Designing an antibody Fv against an exosporium leader peptide

The target was a Paenibacillaceae protein annotated as an exosporium leader peptide, possibly a single domain of it.

Target sequence: MTQLIDFRTSTNIVLANEGFPATTFPLGTPVAFGQVGLNVTPSDDNGGIRVLIKGEVGLFIFPDLEFDPVFQVDVVRGTTMNDPIISTTFVQYLAEIPGIQDITITAADFNVPPPQAGPLIYTIFATSVNVELGRPGPENFNASAYTG

The site lay in loops. It centred on the target's stretch from Phe62 to Asp68, with Phe20, Thr24, Glu96 and Glu132 also taking part.

Starting antibody: VH: EVQLQESGPSLVKPSQTLSLTCSVTGDLVGNRKWSWIRKFPGNKLEYMGYIFSGGKTSYHPSLKSRISITRDTSKNQYYLQLNSVTTEDTATYYCASGSGAVWGAGTTVTVSS VL: DIVLTQSPATLSVTPGDSVSLSCRASQSVYGLLHWYQQKSHESPRLLIKYSSLSVSGIPSRFSGSGSGTDFTLSINSVETEDFGMYFCQQIEDSSRTFGGGTKLEIK

Here is the predicted structure of the unmutated complex.
């Protein structure tokens, strides 16, 4: 039967800030907003390792944006955008409709090679593709590893 | 690099229509939001309106009944049309990118009989 | 319309001084306020966007702060090239009102 190996959470911003966002997602630069390290070893592998991943990120569409915003969320097995990408989500917004937006994602990884040393790391990134966007929060990320 | 240049008449008679052109280089006129802003004698600035990349417009409420902003993607230009002008419309007219990051040099228009 | 009141109307300073320019809105504009500089015979130049966000190519001596109704543009160590007019603009509603300006001049 399926067994839970480990569950980890990452909370970077608990609640959206009251008022106007003070920080931003810069133009074109991936920003890590969550990272977890799962305690998974080769001895845990009983018929394959599967990981369930959930993330949440808030953004703010400024009025007077020059372009219709494109926002990208990536889940990576590893620590950088050069590591295997598990999930990529794009959302396009209309510049004439400003305000707060919230994105939730669910992703899955399977046949995951258990690390020989150290934790099984997943990182979640947000990229504001073509304009600078506000970063009001919330920012949440978690992963659960299973076998069996 | 985006550059903007206004052109049009320097003198318009009252009750006529003021028509100005903004020529865009360094990007396609359909790729971003563009605006018109004017500066009155006495250094008072007034936002007039803008046109979105999709072609929709937004105007200052006081001008809404007599302003029109349009574009021509084949000429890479966008336009201001202000109907029924009075001497109070005498100003320097600027085109600008929607963010306000890039401005034209401005063109002075006098409304006088 | 949302009225923006800038003060002082004129500010006379010596290069090297640090100064603050005020913009007050008649109702909350949240953080939706831009600052512009206009030198004699030039077009306006965007200095600060959304109250406090930096603009590429603008010297770091320019900074902005405030939210709601009270906003400040700060210039740390004024240089001779900084003299001219300074305007705030609210972008909360469709009138997108500008303030009346502050003239920064050499003492």
């Amino acid at each position: 039967m399926t067994q839970l190996i480990d569950f980890r959470t990452s909370t970077n911003i608990v609640l959206a800030n009251e008022g106007f966002p003070a920080t931003t997602f810069p133009l074109g630069t991936p920003v890590a907003f969550g990272q977890v390290g799962l305690n998974v070893t080769p001895s845990d592998d009983n018929g394959g390792i599967r990981v369930l991943i959930k993330g949440e990120v808030g953004l703010f569409i400024f009025p007077d944006l020059e372009f219709d915003p494109v926002f990208q969320v990536d889940v990576v097995r590893g620590t950088t955008m050069n590591d295997p990408i598990i999930s990529t989500t794009f959302v396009q917004y209309l510049a004439e409709i400003p305000g707060i937006q919230d994105i939730t994602i669910t992703a899955a990884d399977f046949n995951v090679p258990p690390p020989q040393a150290g934790p099984l790391i997943y990182t979640i990134f947000a990229t504001s593709v073509n304009v600078e966007l506000g970063r009001p929060g919330p920012e949440n990320f978690n992963a659960s590893a299973y076998t069996g | 690099e985006v550059q903007l240049q206004e052109s049009g008449p320097s003198l318009v008679k009252p009750s006529q229509t003021l028509s100005l052109t903004c020529s865009v280089t360094g990007d396609l006129v359909g790729n971003r939001k563009w605006s018109w802003i004017r500066k009155f004698p006495g250094n008072k600035l007034e936002y007039m309106g803008y046109i979105f990349s999709g072609g929709k417009t937004s105007y200052h409420p006081s001008l809404k009944s007599r302003i029109s902003i349009t574009r021509d993607t084949s000429k890479n230009q966008y336009y201001l049309q202000l109907n029924s002008v009075t001497t109070e419309d005498t100003a320097t007219y600027y085109c600008a990118s929607g963010s306000g990051a890039v401005w034209g040099a401005g063109t002075t228009v006098t409304v006088s009989s | 319309d949302i009225v923006l009141t800038q003060s002082p109307a004129t500010l006379s300073v010596t290069p090297g001084d640090s100064v603050s320019l005020s913009c007050r809105a008649s109702q909350s504009v949240y953080g939706l306020l831009h600052w512009y500089q206009q030198k004699s015979h030039e077009s306006p130049r965007l200095l600060i966007k959304y109250s406090s966000l930096s603009v590429s190519g603008i010297p770091s001596r320019f900074s902005g702060s405030g939210s709601g109704t009270d906003f400040t543009l700060s210039i740390n160590s004024v240089e001779t090239e900084d003299f001219g007019m300074y305007f705030c603009q609210q972008i909360e509603d469709s009138s997108r009102t500008f303030g009346g300006g502050t003239k920064l001049e050499i003492k």

Numbering runs sequentially along each chain. Antibody residues are labelled heavy-chain or light-chain, and unlabelled residues belong to the target. Each mutant was compared with the parent, the best design up to that point. All structures and binding effects were model predictions, and experiments might show something different.

1. Light-chain Y50M was predicted to bind worse. The CDR-L2 tyrosine had rested against Phe20 and Phe62, and a flexible methionine may have been a poor substitute for its ring. The mutant could not be placed reliably on the target.

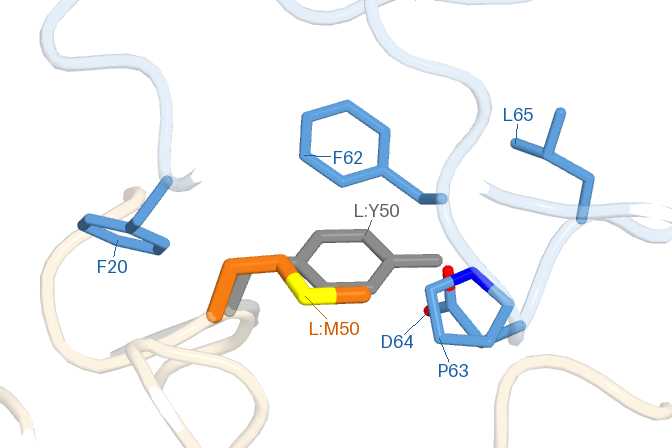
Light-chain Y50M with the target's Phe20 and Phe62, showing the old side chain in gray, the new one in orange and target residues in blue. The close-ups each come from a single predicted structure, whose polar contacts are dashed; the text counts only contacts that most of the models share.

2. With heavy-chain R32L, computed binding went down. The CDR-H1 arginine had lain along Glu66 and Phe67 and formed a salt bridge with Glu66. Leucine offered neither its reach nor its charge, though the mutant's position was too uncertain to show which mattered.

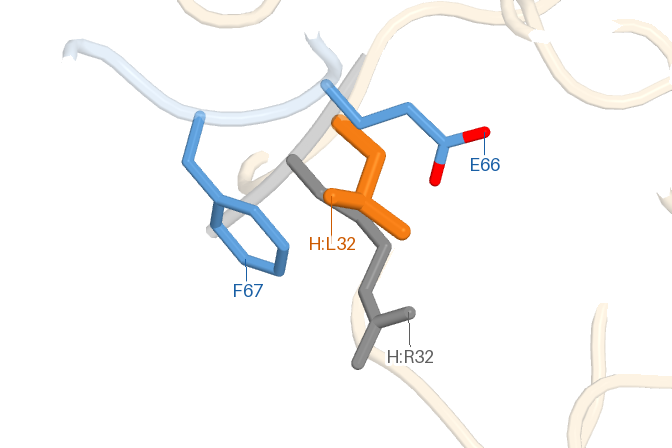
Heavy-chain R32L with the target's Glu66 and Phe67.

3. Light-chain R96W gave a predicted gain and became the parent. In CDR-L3, a salt bridge to Asp64 gave way to ring packing against the same residue. Heavy-chain Lys33 also lost its salt bridge there, while heavy-chain Ser99 switched its hydrogen bonding from Glu66 to Asp64, and heavy-chain Phe52 reached Glu66 and Ala95. Filling space apparently counted for more here than pairing charges.

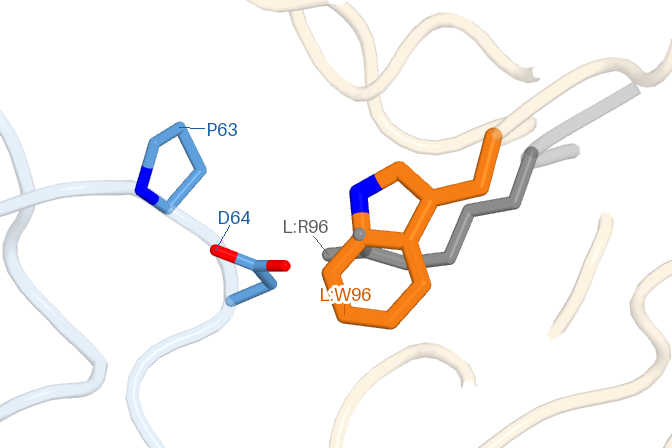
Light-chain R96W with the target's Pro63 and Asp64.

4. Light-chain L32F was expected to be a weaker binder. The CDR-L1 leucine had nestled against Phe60, Phe62 and Pro63. Phenylalanine traded Phe62 for Phe20, and light-chain Leu53 lost Thr24, suggesting that the larger ring shifted the fit.

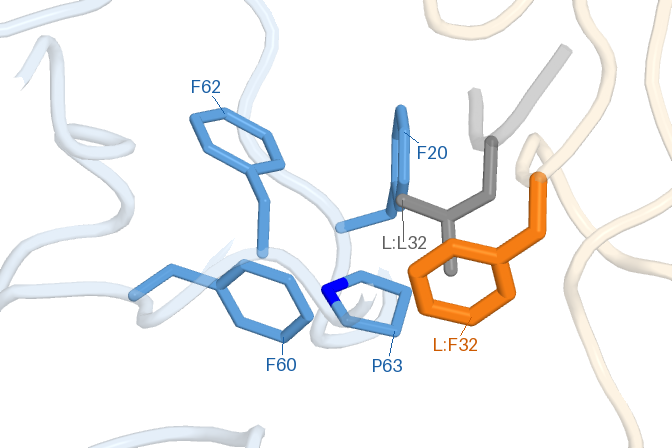
Light-chain L32F with the target's Phe20, Phe60, Phe62 and Pro63.

5. Heavy-chain G98K and light-chain L53R together raised computed binding, and both were carried forward. In CDR-H3, glycine had only grazed Glu66. Lysine lay against Asp64, hydrogen-bonded to the Pro63 and Leu65 backbone, bound Glu66 through its own backbone and formed a salt bridge with Glu96. In CDR-L2, leucine had touched Thr24, whereas arginine hydrogen-bonded to it and paired with Glu132. Heavy-chain Lys33 gained salt bridges to Asp68 and Glu96, although heavy-chain Arg32 lost its bridge to Glu66. Added positive charge plausibly suited this acidic surface, but neither change could be credited alone.

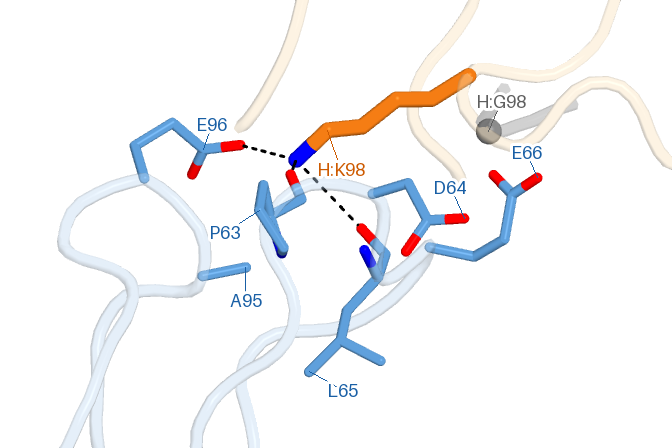
Heavy-chain G98K with the target's Pro63 to Glu66 and Glu96.

6. Light-chain L32Y brought a large predicted loss. Tyrosine kept leucine's contacts with Phe20 and Pro63 and added Phe60, but heavy-chain Lys33 and Tyr50 lost their polar links to Glu96. As with phenylalanine, extra bulk seemed to disturb contacts some distance away.

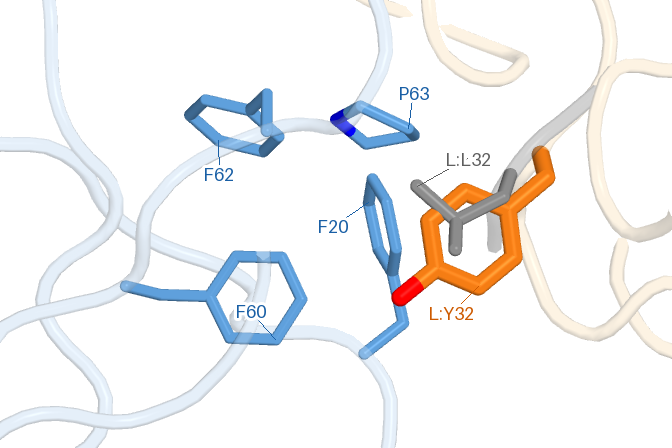
Light-chain L32Y with the target's Phe20, Phe60 and Pro63.

7. Computed binding fell sharply with light-chain W96H. Tryptophan had covered Pro63 and Asp64, and the smaller, more polar histidine yielded no dependable binding arrangement. Together with the earlier arginine, this suggested a need for a broad, largely nonpolar ring.

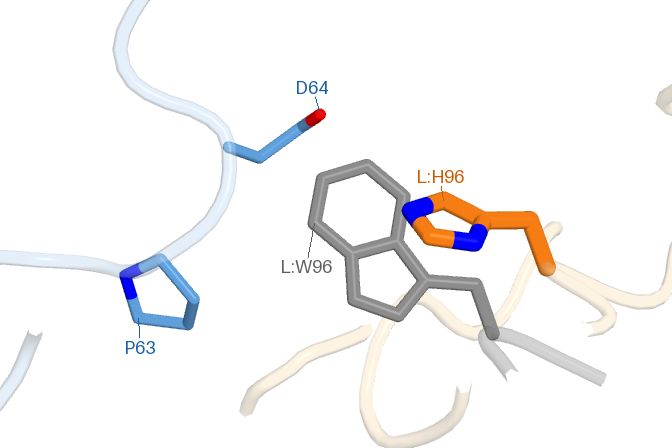
Light-chain W96H with the target's Pro63 and Asp64.

8. The mutant combining heavy-chain K33V and light-chain L32K was predicted to bind far worse. Valine stayed against Glu66 but lacked the original lysine's contact with Phe67 and its salt bridges to Asp68 and Glu96. The new light-chain lysine retained Phe20 but not Pro63. Removing charge from an acidic region and adding it to a hydrophobic one could each have hurt.

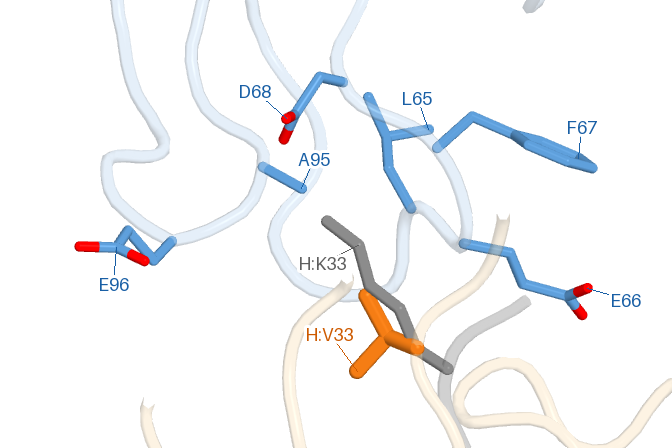
Heavy-chain K33V with the target's Glu66, Phe67, Asp68 and Glu96.

9. Light-chain K49R with light-chain Y50D lowered computed binding. Framework position 49 remained peripheral, brushing Glu132 as lysine and Asp64 as arginine. At position 50, aspartate still met Phe62 but lost tyrosine's packing and hydrogen bond with Asp64. A negative charge near that carboxylate was a likely liability, though the changes were not separated.

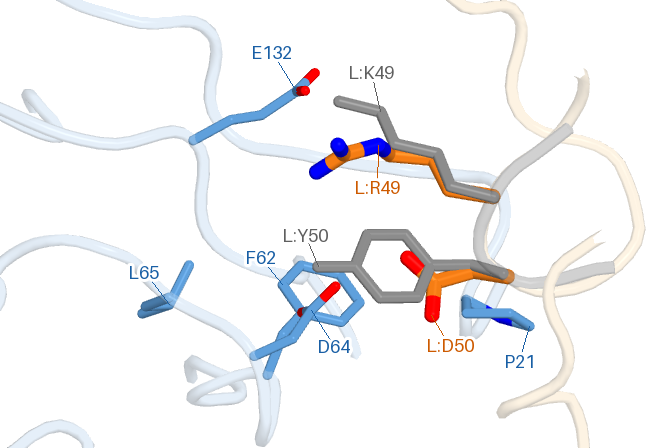
Light-chain K49R and Y50D with the target's Phe62, Asp64 and Glu132.

10. Heavy-chain R32F produced a predicted loss. In this parent, arginine touched only Phe67, while phenylalanine touched Glu66 as well. However, heavy-chain Lys33 and Tyr50 lost their polar links to Glu96. Since leucine had also fared worse, positive charge may have helped here even without a direct salt bridge.

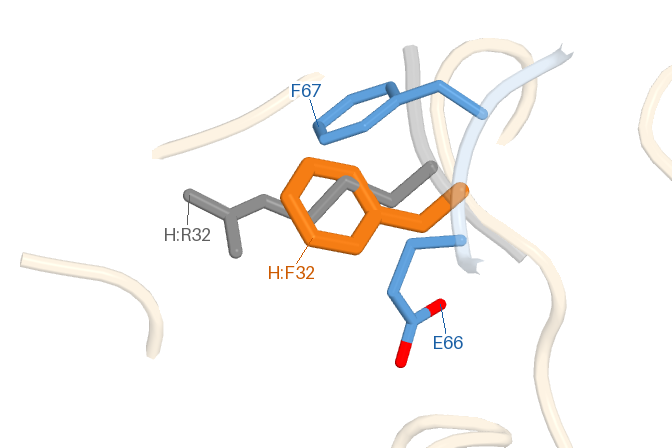
Heavy-chain R32F with the target's Glu66 and Phe67.

11. For light-chain G31H, computed binding went down. The CDR-L1 glycine had been only just within reach of Phe20. Histidine met Pro21, but neighbouring light-chain Leu32 lost Phe20 and heavy-chain Lys98 lost its backbone hydrogen bond to Glu66. The added side chain may have nudged the loops out of place.

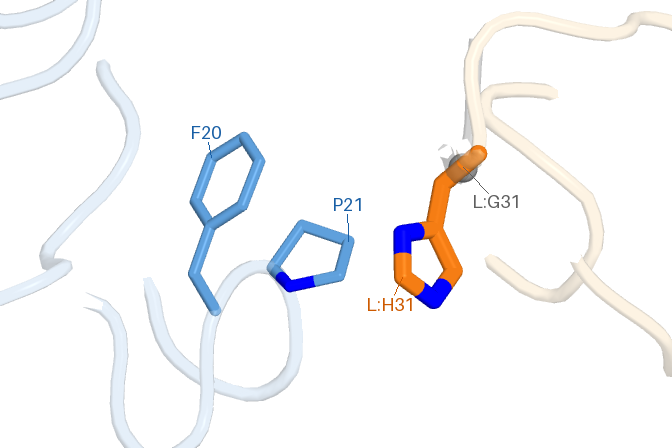
Light-chain G31H with the target's Phe20 and Pro21.

12. Heavy-chain S97R plus light-chain L32W was expected to be a much weaker binder. The CDR-H3 serine had hydrogen-bonded to Glu66, and the leucine had sat against Phe20 and Pro63. Both replacements were much larger, so crowding was plausible, but the modelled complex was too uncertain to assign a cause.

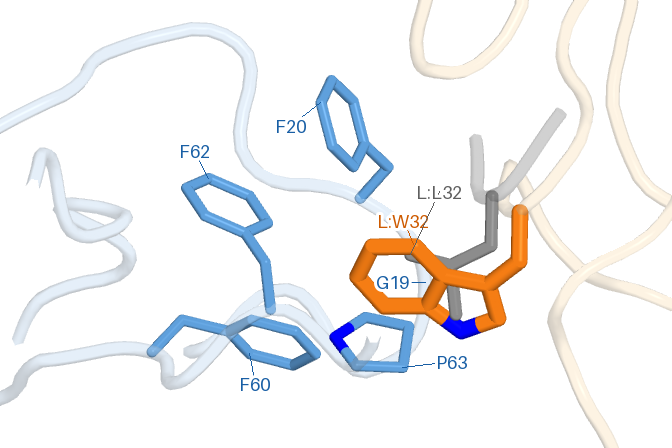
Light-chain L32W with the target's Phe20 and Pro63.

13. Heavy-chain S99T was predicted to bind far worse. This CDR-H3 serine had fitted against Asp64 and Glu66, hydrogen-bonding to Glu66 through both backbone and side chain. Threonine preserved the hydroxyl yet gave no trustworthy placement, hinting that even an extra methyl group was too much.

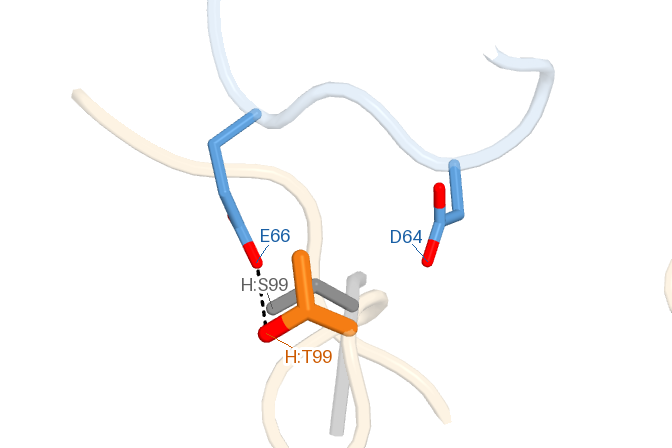
Heavy-chain S99T with the target's Asp64 and Glu66.

14. Pairing heavy-chain F52K with light-chain G31M led to a predicted loss. In CDR-H2, lysine lay against Glu96 as phenylalanine had, without forming a salt bridge. Methionine reached Pro21 and Phe62, where glycine had only skimmed Phe20, and heavy-chain Ser53 lost its hydrogen bond to Asp68. The contacts did not reveal which change was responsible.

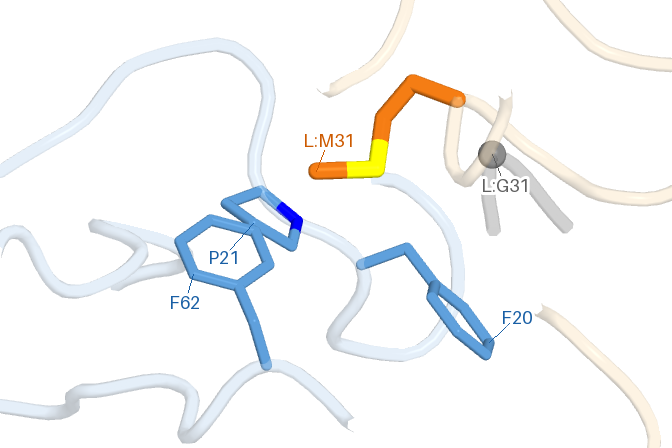
Light-chain G31M with the target's Phe20, Pro21 and Phe62.

15. Computed binding dropped with heavy-chain S53F. The CDR-H2 serine's hydrogen bond to Asp68 was replaced by simple packing, and heavy-chain Lys98 lost its backbone bond to Glu66. The Asp68 carboxylate probably preferred a small hydroxyl partner to a nonpolar ring.

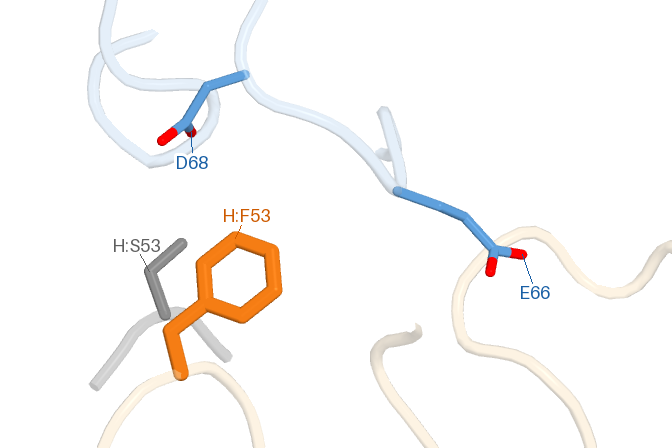
Heavy-chain S53F with the target's Glu66 and Asp68.

16. Heavy-chain Y50N was expected to be a weaker binder. The CDR-H2 tyrosine had both leaned on Glu96 and hydrogen-bonded to it. Asparagine, presumably too short, made no lasting contact with the target. Heavy-chain Lys33 also lost its bridge to Glu96, and heavy-chain Ser53 its bond to Asp68.

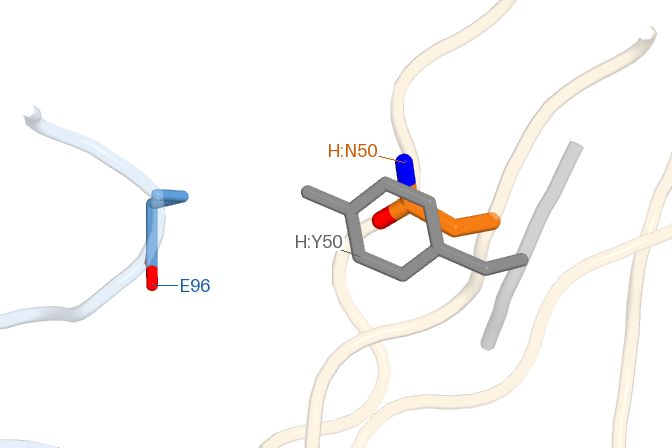
Heavy-chain Y50N with the target's Glu96.

17. With heavy-chain K33R, computed binding went up, and the change was kept. Arginine preserved lysine's salt bridges to Asp68 and Glu96 and its contact with Glu66. It gave up packing against Phe67 and Glu96 but added a hydrogen bond to the Glu66 backbone, while heavy-chain Arg32 gained contact with Glu66. The broad guanidinium group probably served several acceptors better than lysine's amine could.

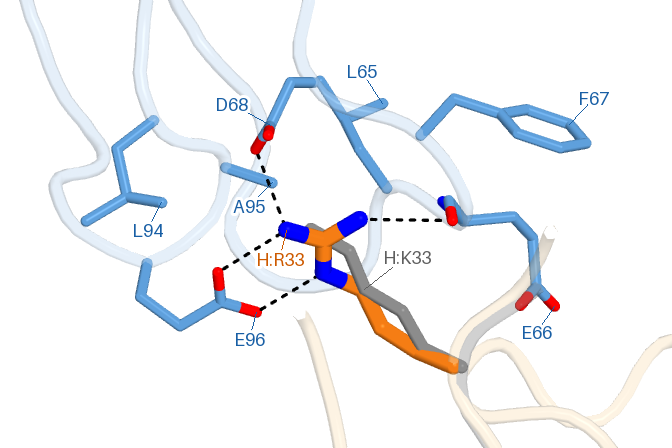
Heavy-chain K33R with the target's Glu66, Phe67, Asp68 and Glu96.

This last mutant was the best overall, combining heavy-chain K33R and G98K with light-chain L53R and R96W. Its interface was modelled with confidence, and it was predicted to bind far better than the starting antibody.

Final antibody: VH: EVQLQESGPSLVKPSQTLSLTCSVTGDLVGNRRWSWIRKFPGNKLEYMGYIFSGGKTSYHPSLKSRISITRDTSKNQYYLQLNSVTTEDTATYYCASKSGAVWGAGTTVTVSS VL: DIVLTQSPATLSVTPGDSVSLSCRASQSVYGLLHWYQQKSHESPRLLIKYSSRSVSGIPSRFSGSGSGTDFTLSINSVETEDFGMYFCQQIEDSSWTFGGGTKLEIK

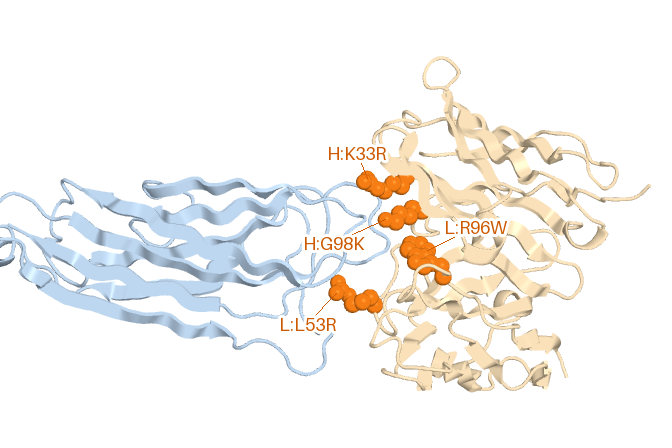
The whole final complex, with the target in pale blue, the antibody in pale orange and side chains that differ from the start as orange spheres.

Against the target's Glu66, Asp68 and Glu96, the predictions favored long positive side chains supported by hydroxyl groups. Heavy-chain Arg32, Arg33 and Lys98 supplied the charge, and heavy-chain Tyr50, Ser53, Ser97 and Ser99 supplied hydrogen bonds. Light-chain Arg53 similarly paired with Glu132, although it and heavy-chain Lys98 were only tested together.

Around Phe20, Phe62, Pro63 and Asp64, the predictions favored close packing: tryptophan at light-chain 96, tyrosine at light-chain 50, a moderately sized leucine at light-chain 32 and glycine at light-chain 31. They disfavored aromatic rings at light-chain 32, extra bulk at heavy-chain 53 or 99, nonpolar replacements for heavy-chain Arg32, and smaller substitutes for light-chain Trp96 or either chain's Tyr50. A new local contact was seldom worth disturbing the polar network around Glu66, Asp68 and Glu96.